Substitutions in a minibinder against an HTH hxlR-type domain protein

The target was the HTH hxlR-type domain-containing protein from Candidatus Bathyarchaeota.

Target sequence: MTPKELKEDLKNLEDNFNFIFQKWSLEILYTLLLKNTAGFGDIKKILEVNSRTLSDKLKMLAKHNYITRKVDSGPPLRVEYSLTRKGKDTVLLALPLLYYSTSV

Starting binder sequence: MSELEKEKEELYEILERKRDTLLDMLEFFEKGIMKEIKKAPDETKEKFKSLVEYVRKLIMEIYNKFKEKIEKLEE

Backbone model:
Amino acid sequence: MTPKELKEDLKNLEDNFNFIFQKWSLEILYTLLLKNTAGFGDIKKILEVNSRTLSDKLKMLAKHNYITRKVDSGPPLRVEYSLTRKGKDTVLLALPLLYYSTSV
Amino acid sequence: MSELEKEKEELYEILERKRDTLLDMLEFFEKGIMKEIKKAPDETKEKFKSLVEYVRKLIMEIYNKFKEKIEKLEE
């Protein structure tokens, strides 16, 4: 690995970091941390976010491997979201920073 | 010292400073929350301490991965 290649990796990490701090990203991850799994309606109700915004954010979080979408075919049919390992680690790493920024 | 060795030394200093900052924030978080849950059941306090230890390990894993990347730098 060259220094140029390491710098490119760090830039890609920075871009992912900027994505996670967009509105609703961490709030969704935190909701799923507390609930373990949740459906679309549960998340919408908890966060009081409109359906289009929530749908778009859930799609982007799944695309970037922060959450998984699972269809439970039991009666009734339901769609549930849960954290990946990446999503869980991300929100856990964010908690000390959020605490620090609100306490100083 | 070669230019590569100078770059590695600079990257190590940055990496170590970031590690220490994250560990300091984690310690601040731990102390703050433990004060808030002082009267909580022992099980709650134990679960929180386990969470803090998990996060400390994540910080160290990230540090070690980047340290290895710096060691493997080539011109």
């Amino acid at each position: 690995m060259t220094p140029k290649e390491l710098k490119e990796d760090l830039k890609n990490l920075e871009d992912n970091f900027n994505f996670i701090f967009q509105k609703w990203s961490l709030e969704i991850l935190y909701t799923l941390l507390l609930k373990n799994t949740a459906g679309f309606g549960d998340i919408k109700k908890i966060l009081e976010v409109n359906s289009r915004t929530l749908s778009d954010k859930l799609k982007m979080l799944a695309k970037h491997n922060y959450i998984t979408r699972k269809v439970d075919s039991g009666p009734p049919l339901r769609v549930e979201y849960s954290l990946t390992r990446k999503g869980k680690d991300t929100v856990l790493l964010a908690l000390p920073l959020l605490y620090y920024s609100t306490s100083v | 010292m070669s230019e590569l060795e100078k770059e590695k030394e600079e990257l190590y200093e940055i990496l170590e400073r970031k590690r220490d900052t994250l560990l300091d924030m984690l310690e601040f978080f731990e102390k703050g929350i433990m004060k808030e849950i002082k009267k909580a059941p022992d099980e709650t306090k134990e679960k929180f301490k386990s969470l803090v230890e998990y996060v400390r390990k994540l910080i160290m894993e990230i540090y070690n991965k980047f340290k290895e990347k710096i060691e493997k730098l080539e011109e």

All structures and outcomes here were computed, so statements about binding describe the quality of a predicted interface and rest on no experiment.

The first variant, p.Phe28Tyr/p.Phe66His, was a poorer predicted binder than the starting design. In the binder's first helix, Phe28 had rested against target Tyr99, Tyr100 and Ser103, while Phe66 in the second helix had met target Leu6 and Leu10. The variant could not be placed reliably on the target, leaving no new contacts to inspect. Both substitutions added polarity to largely hydrophobic patches, but this variant could not show which was responsible. The starting design remained the parent sequence.

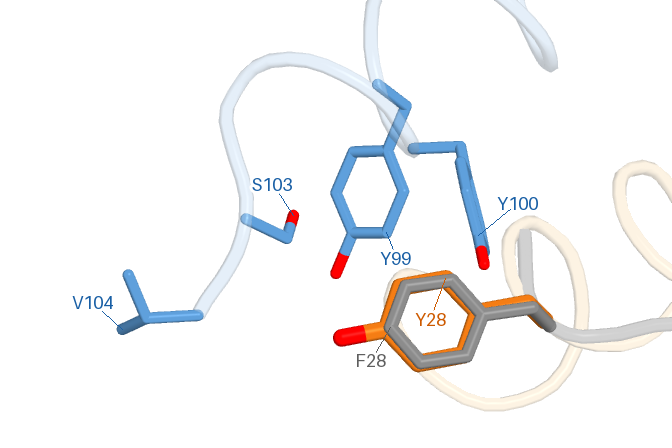
The p.Phe28Tyr substitution, with the old side chain in gray, the new one in orange, and target Tyr99, Tyr100, Ser103 and Val104 in blue. Here and below, any dashes link polar atoms that lie close in one sampled model; the text counts only contacts that most of the models share.

With p.Met25Phe, in the first helix, the modelled interaction got stronger. The methionine had lain against target Leu97, and the phenylalanine kept that contact while also reaching target Tyr100. A broad, rigid ring probably covered this mixed aliphatic and aromatic surface better than a slender, flexible chain. The substitution was carried forward.

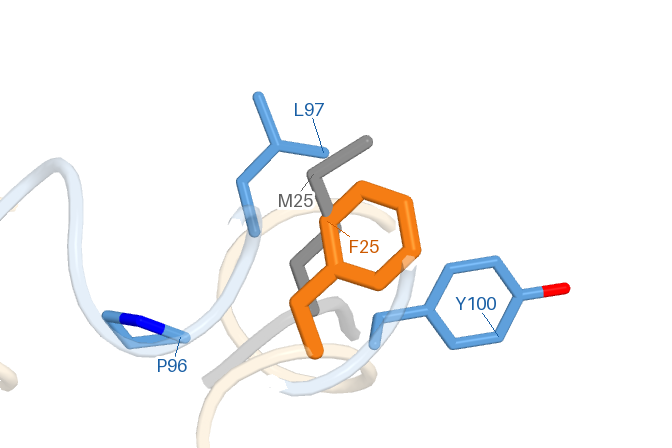
The p.Met25Phe substitution beside target Pro96, Leu97 and Tyr100.

Predicted affinity was essentially unchanged by p.Lys38Ser. Neither lysine nor serine made a lasting contact with the target from this binder loop, so removing the long, charged side chain presumably took nothing from the interface. The parent sequence kept its lysine.

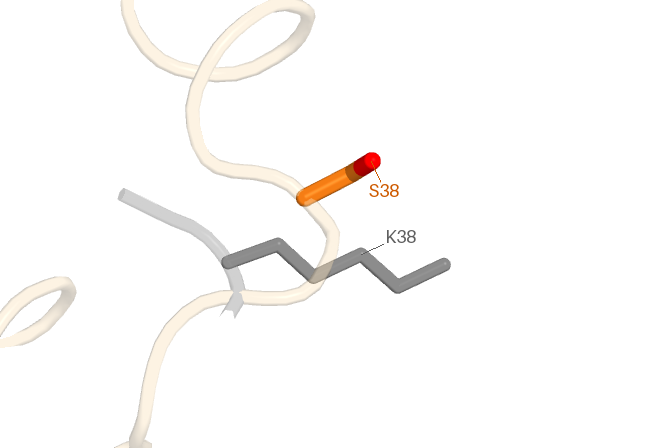
The p.Lys38Ser substitution, with no target residue near enough to draw.

Next came p.Leu22Phe/p.Phe66Tyr, and predicted affinity increased. Binder position 22, in the first helix, had no persistent target contact before or after. In the model of the parent sequence, Phe66 had engaged only target Leu13, whereas Tyr66 lay across Leu6, Leu10 and Leu13, a hydrophobic stripe along one face of a target helix. That wider coverage was a plausible source of the gain, although the substitutions were not separated and an indirect effect of Phe22 remained possible. Both entered the parent sequence.

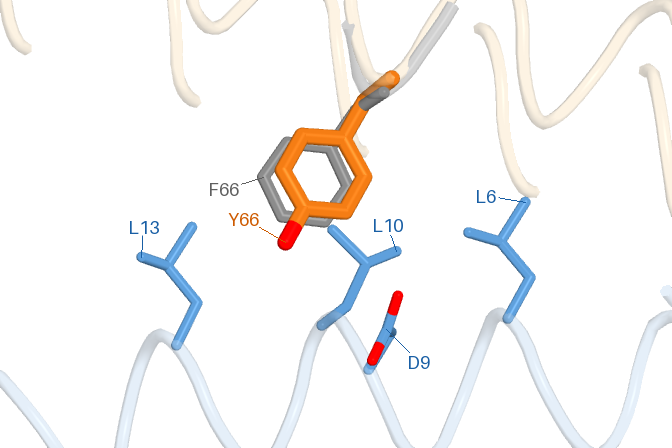
The p.Phe66Tyr substitution with target Leu6, Asp9, Leu10 and Leu13, the old binder superimposed on the new pose.

The substitution p.Tyr66Ile weakened the modelled interaction. Where the tyrosine had spanned target Leu6, Leu10 and Leu13, isoleucine found no stable partner, and binder Leu73 also lost its contact with target Thr2. Hydrophobicity alone was apparently insufficient, perhaps because the shorter, branched side chain lacked the reach of a ring. Tyr66 was retained.

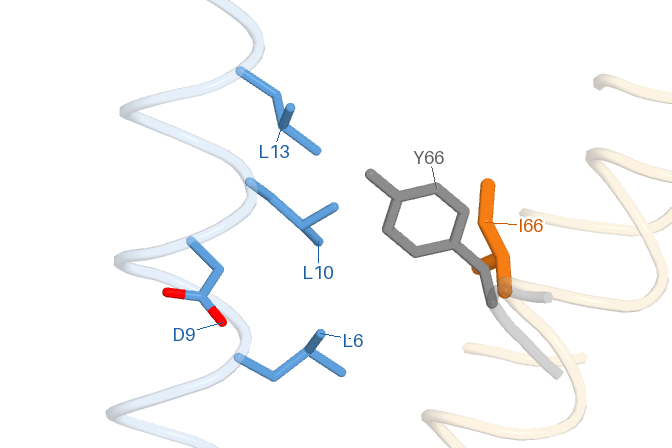
The p.Tyr66Ile substitution alongside target Leu6, Asp9, Leu10 and Leu13.

In the second helix, p.Tyr54Trp gave a far poorer predicted binder. Tyr54 had hydrogen-bonded to target Asp89 while its ring leaned on Asp89 and Leu92. With tryptophan there was no trustworthy model of the complex, so the explanation was necessarily an inference: the indole lacks the tyrosine hydroxyl, and its greater bulk may have fitted the site badly. The substitution was dropped.

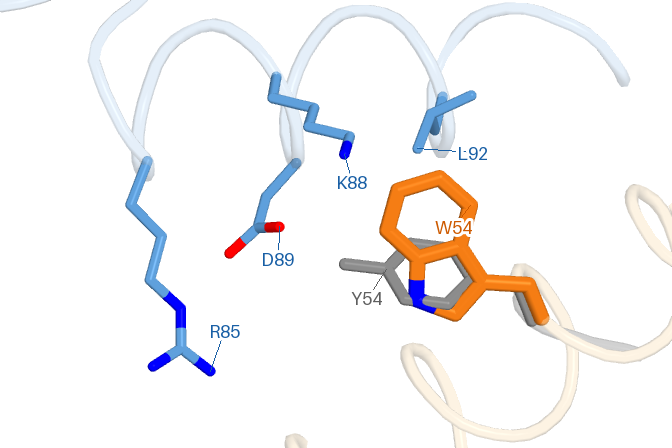
The p.Tyr54Trp substitution near target Arg85, Lys88, Asp89 and Leu92.

The variant p.Leu11Phe, in the first helix, was a better predicted binder. Leucine had reached only target Lys7, but phenylalanine settled among Pro3, Leu6, Lys7 and Leu10. The larger ring probably filled space against the proline, the leucines and the aliphatic part of the lysine, adding to the patch that binder Tyr66 already covered. Phe11 became part of the parent sequence.

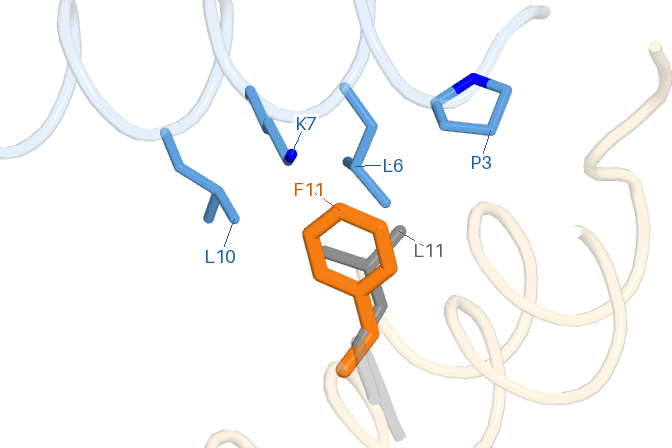
The p.Leu11Phe substitution with target Pro3, Leu6, Lys7 and Leu10.

The modelled interaction stayed about the same with p.Ile59Val. From the second helix, both isoleucine and valine merely grazed target Leu93, and trimming a carbon from so marginal a contact seemed to matter little. The parent sequence was left as it was.

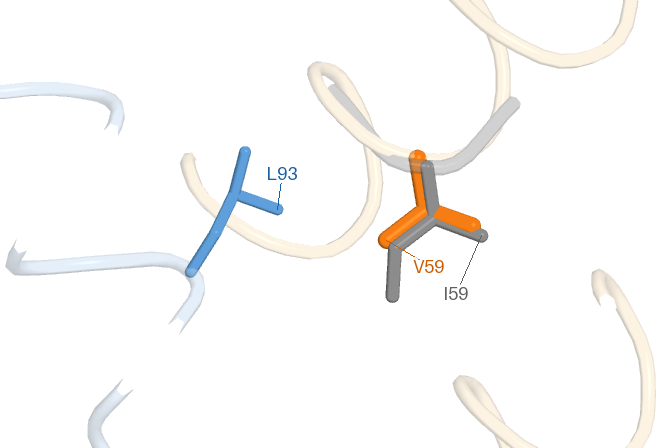
The p.Ile59Val substitution next to target Leu93.

With p.Tyr66Ile/p.Glu74Phe, predicted affinity decreased sharply. Ile66 again failed to engage the target's leucine stripe. In the binder's C-terminal tail, Glu74 had formed a main-chain hydrogen bond with the backbone of target Met1, and Phe74 instead lay against target Leu6. Farther away, binder Phe11 lost target Pro3 and Lys7, and binder Val55 lost target Leu92. The decrease was larger than for p.Tyr66Ile alone, suggesting an added cost from rearranging the tail, though the parent sequence had changed in between. Neither substitution was kept.

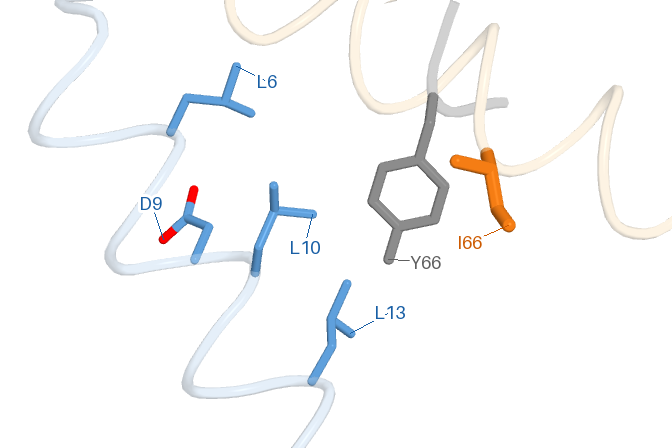
The p.Tyr66Ile substitution of this variant, with target Leu6, Asp9, Leu10 and Leu13.

The pair p.Phe25Met/p.Phe28Thr made the modelled interaction weaker. Restoring methionine at binder position 25 preserved the contact with target Leu97 but gave up Tyr100. Thr28 only brushed target Tyr99, where phenylalanine had covered Tyr99, Tyr100 and Ser103. Binder Phe29 picked up target Leu95, which did not make up the difference. The earlier comparison at position 25 suggested that methionine bore some of the cost, but the threonine's share could not be isolated. Both phenylalanines stayed.

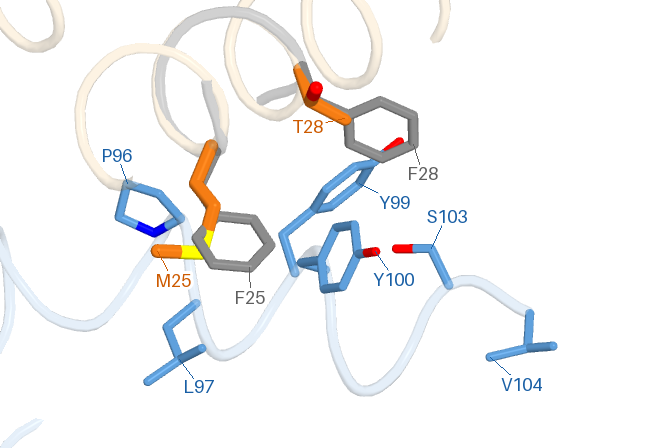
The p.Phe25Met/p.Phe28Thr substitutions with target Pro96, Leu97, Tyr99, Tyr100, Ser103 and Val104.

On its own, p.Phe28Tyr left predicted affinity about level. The tyrosine met target Tyr99, Tyr100 and Ser103 just as phenylalanine had, and binder Phe29 gained a contact with target Leu95. The site therefore seemed to accept either ring. This pointed toward His66 as the likelier problem in the first variant, although that comparison involved a different parent sequence. The substitution was not carried forward.

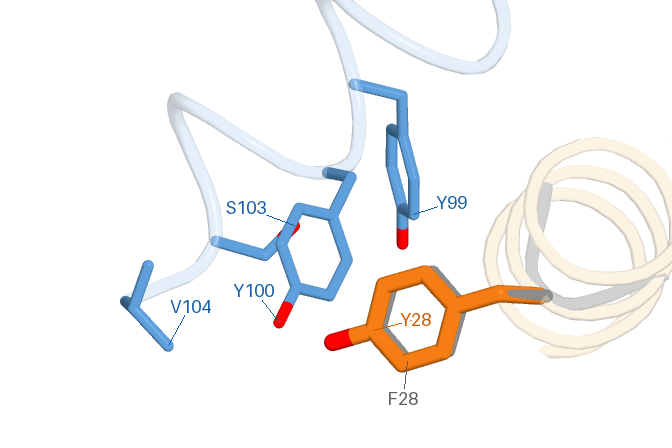
The p.Phe28Tyr substitution beside target Tyr99, Tyr100, Ser103 and Val104.

The variant p.Phe25Asp was a much poorer predicted binder. The ring's packing against target Leu97 and Tyr100 gave way to glancing contacts with Pro96 and Tyr100. New contacts from binder Phe22 to target Leu93 and from binder Phe29 to target Leu95 did not compensate. Aspartate was probably too short to cover the patch, and its charge would be costly to shield from water against a nonpolar surface. Phe25 remained in place.

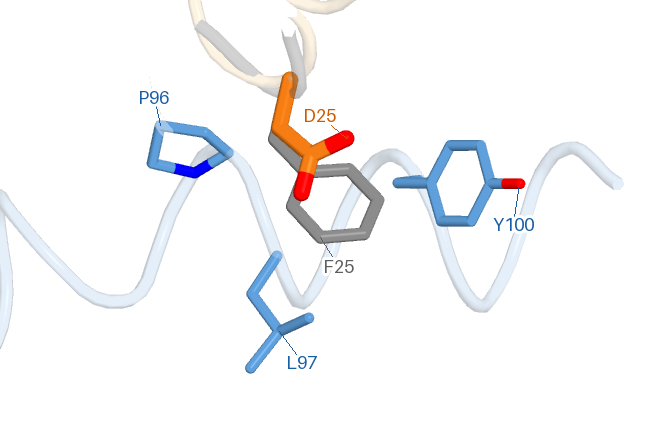
The p.Phe25Asp substitution with target Pro96, Leu97 and Tyr100.

At the end of the second helix, p.Lys72Ile made no appreciable difference to the modelled interaction. Lysine and isoleucine each only skimmed target Met1, so the added hydrophobic surface apparently had little to bury itself against. The parent sequence was unchanged.

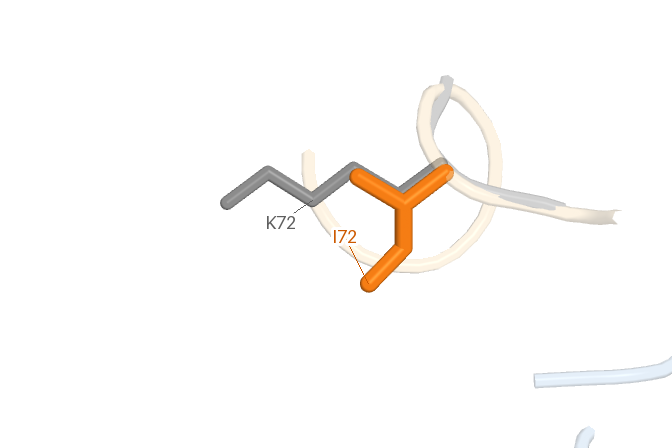
The p.Lys72Ile substitution, with no target residue close enough to be shown.

Predicted affinity fell steeply with p.Gly32Trp/p.Leu73Trp. Gly32, in the binder's first helix, had been just within reach of target Tyr99, while Leu73 in the tail had nestled among target Met1, Thr2, Pro3 and Leu6. No dependable arrangement of the complex emerged for the variant. Either tryptophan might have crowded a closely fitted site, but there were no new contacts to test that idea or to apportion the loss. Both were discarded.

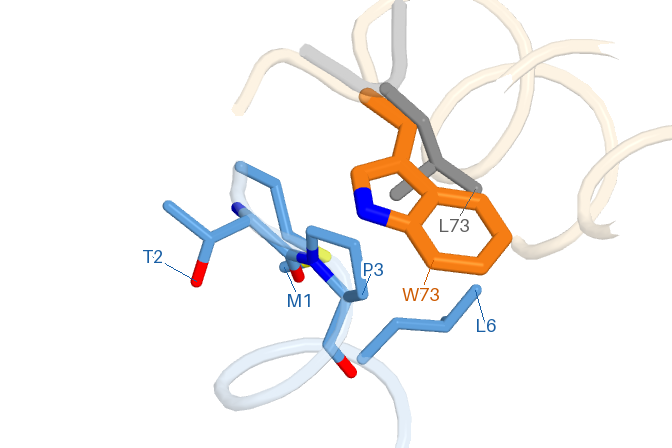
The p.Leu73Trp substitution near target Met1, Thr2, Pro3 and Leu6.

The modelled interaction became much weaker with p.Phe48Leu/p.Tyr54Phe, both in the second helix. Binder position 48 had no sustained target contact with either side chain. Tyr54 had hydrogen-bonded to target Arg85 and Asp89 in this parent sequence, besides resting on Asp89 and Leu92, and Phe54 retained only the Leu92 contact. Loss of the hydroxyl was an attractive explanation, consistent with the tryptophan result, but Leu48 might also have disturbed the binder's own packing. The variant was set aside.

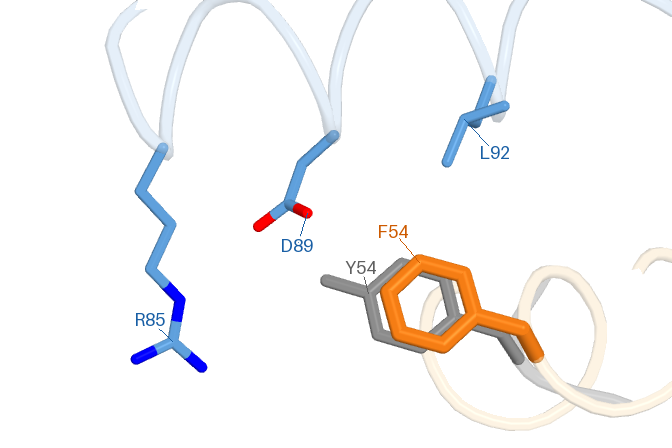
The p.Tyr54Phe substitution with target Arg85, Asp89 and Leu92.

With p.Phe25Gly, predicted affinity decreased greatly. Removing the side chain abolished the packing against target Leu97 and Tyr100 and left only a faint contact with Pro96. Since glycine carries no charge, losing the ring may have been damaging enough by itself, though glycine can also destabilize a helix. Across the variants at this position, the predictions followed how well the side chain covered the patch. The parent sequence kept Phe25.

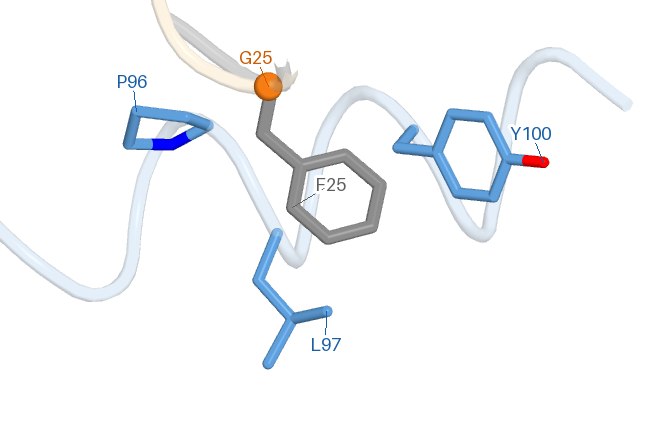
The p.Phe25Gly substitution beside target Pro96, Leu97 and Tyr100.

The best design overall carried p.Leu11Phe/p.Leu22Phe/p.Met25Phe/p.Phe66Tyr. It was a far better predicted binder than the starting design, and its interface was modelled with confidence.

Final binder sequence: MSELEKEKEEFYEILERKRDTFLDFLEFFEKGIMKEIKKAPDETKEKFKSLVEYVRKLIMEIYNKYKEKIEKLEE

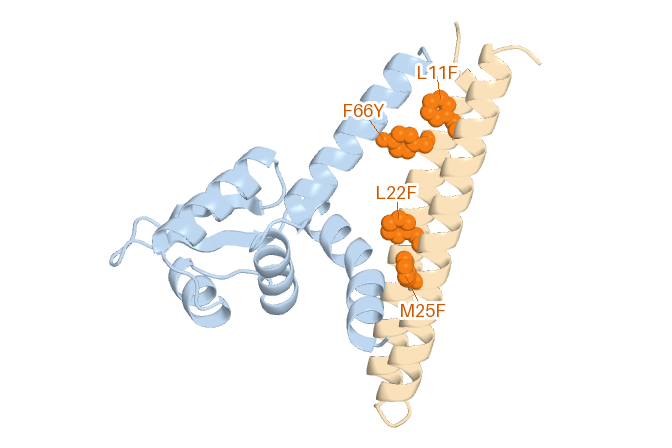
The whole final complex, with the target in pale blue, the binder in pale orange, and the side chains that differ from the start as orange spheres.

Taken together, the predictions favored aromatic rings laid across the hydrophobic faces of the target's helices. Near the target's N-terminus, that meant phenylalanine at binder position 11 against Pro3, Leu6, Lys7 and Leu10, and tyrosine at position 66 along Leu6, Leu10 and Leu13. Binder Leu4 and Leu73 added packing there, and the backbone of Glu74 bonded to target Met1. Binder Glu7 and Lys69 formed salt bridges with target Lys7 and Asp9, respectively, though their contributions were not tested.

Toward the target's C-terminus, the predictions favored phenylalanine at binder position 25 against Leu97 and Tyr100, either phenylalanine or tyrosine at position 28, and a tyrosine at position 54 able to hydrogen-bond to target Arg85 and Asp89. Binder Phe29, Ile33, Leu51, Val55 and Leu58 supplied the surrounding nonpolar surface. Phe22 was carried along without a demonstrated role, and the substitutions at the peripheral positions 38, 59 and 72 made little difference. The models argued against small or acidic side chains at position 25, isoleucine at 66, and replacing Tyr54. They also disfavored tryptophans at 32 and 73 together, so added bulk appeared useful where a ring could extend the packing without disturbing contacts already in place.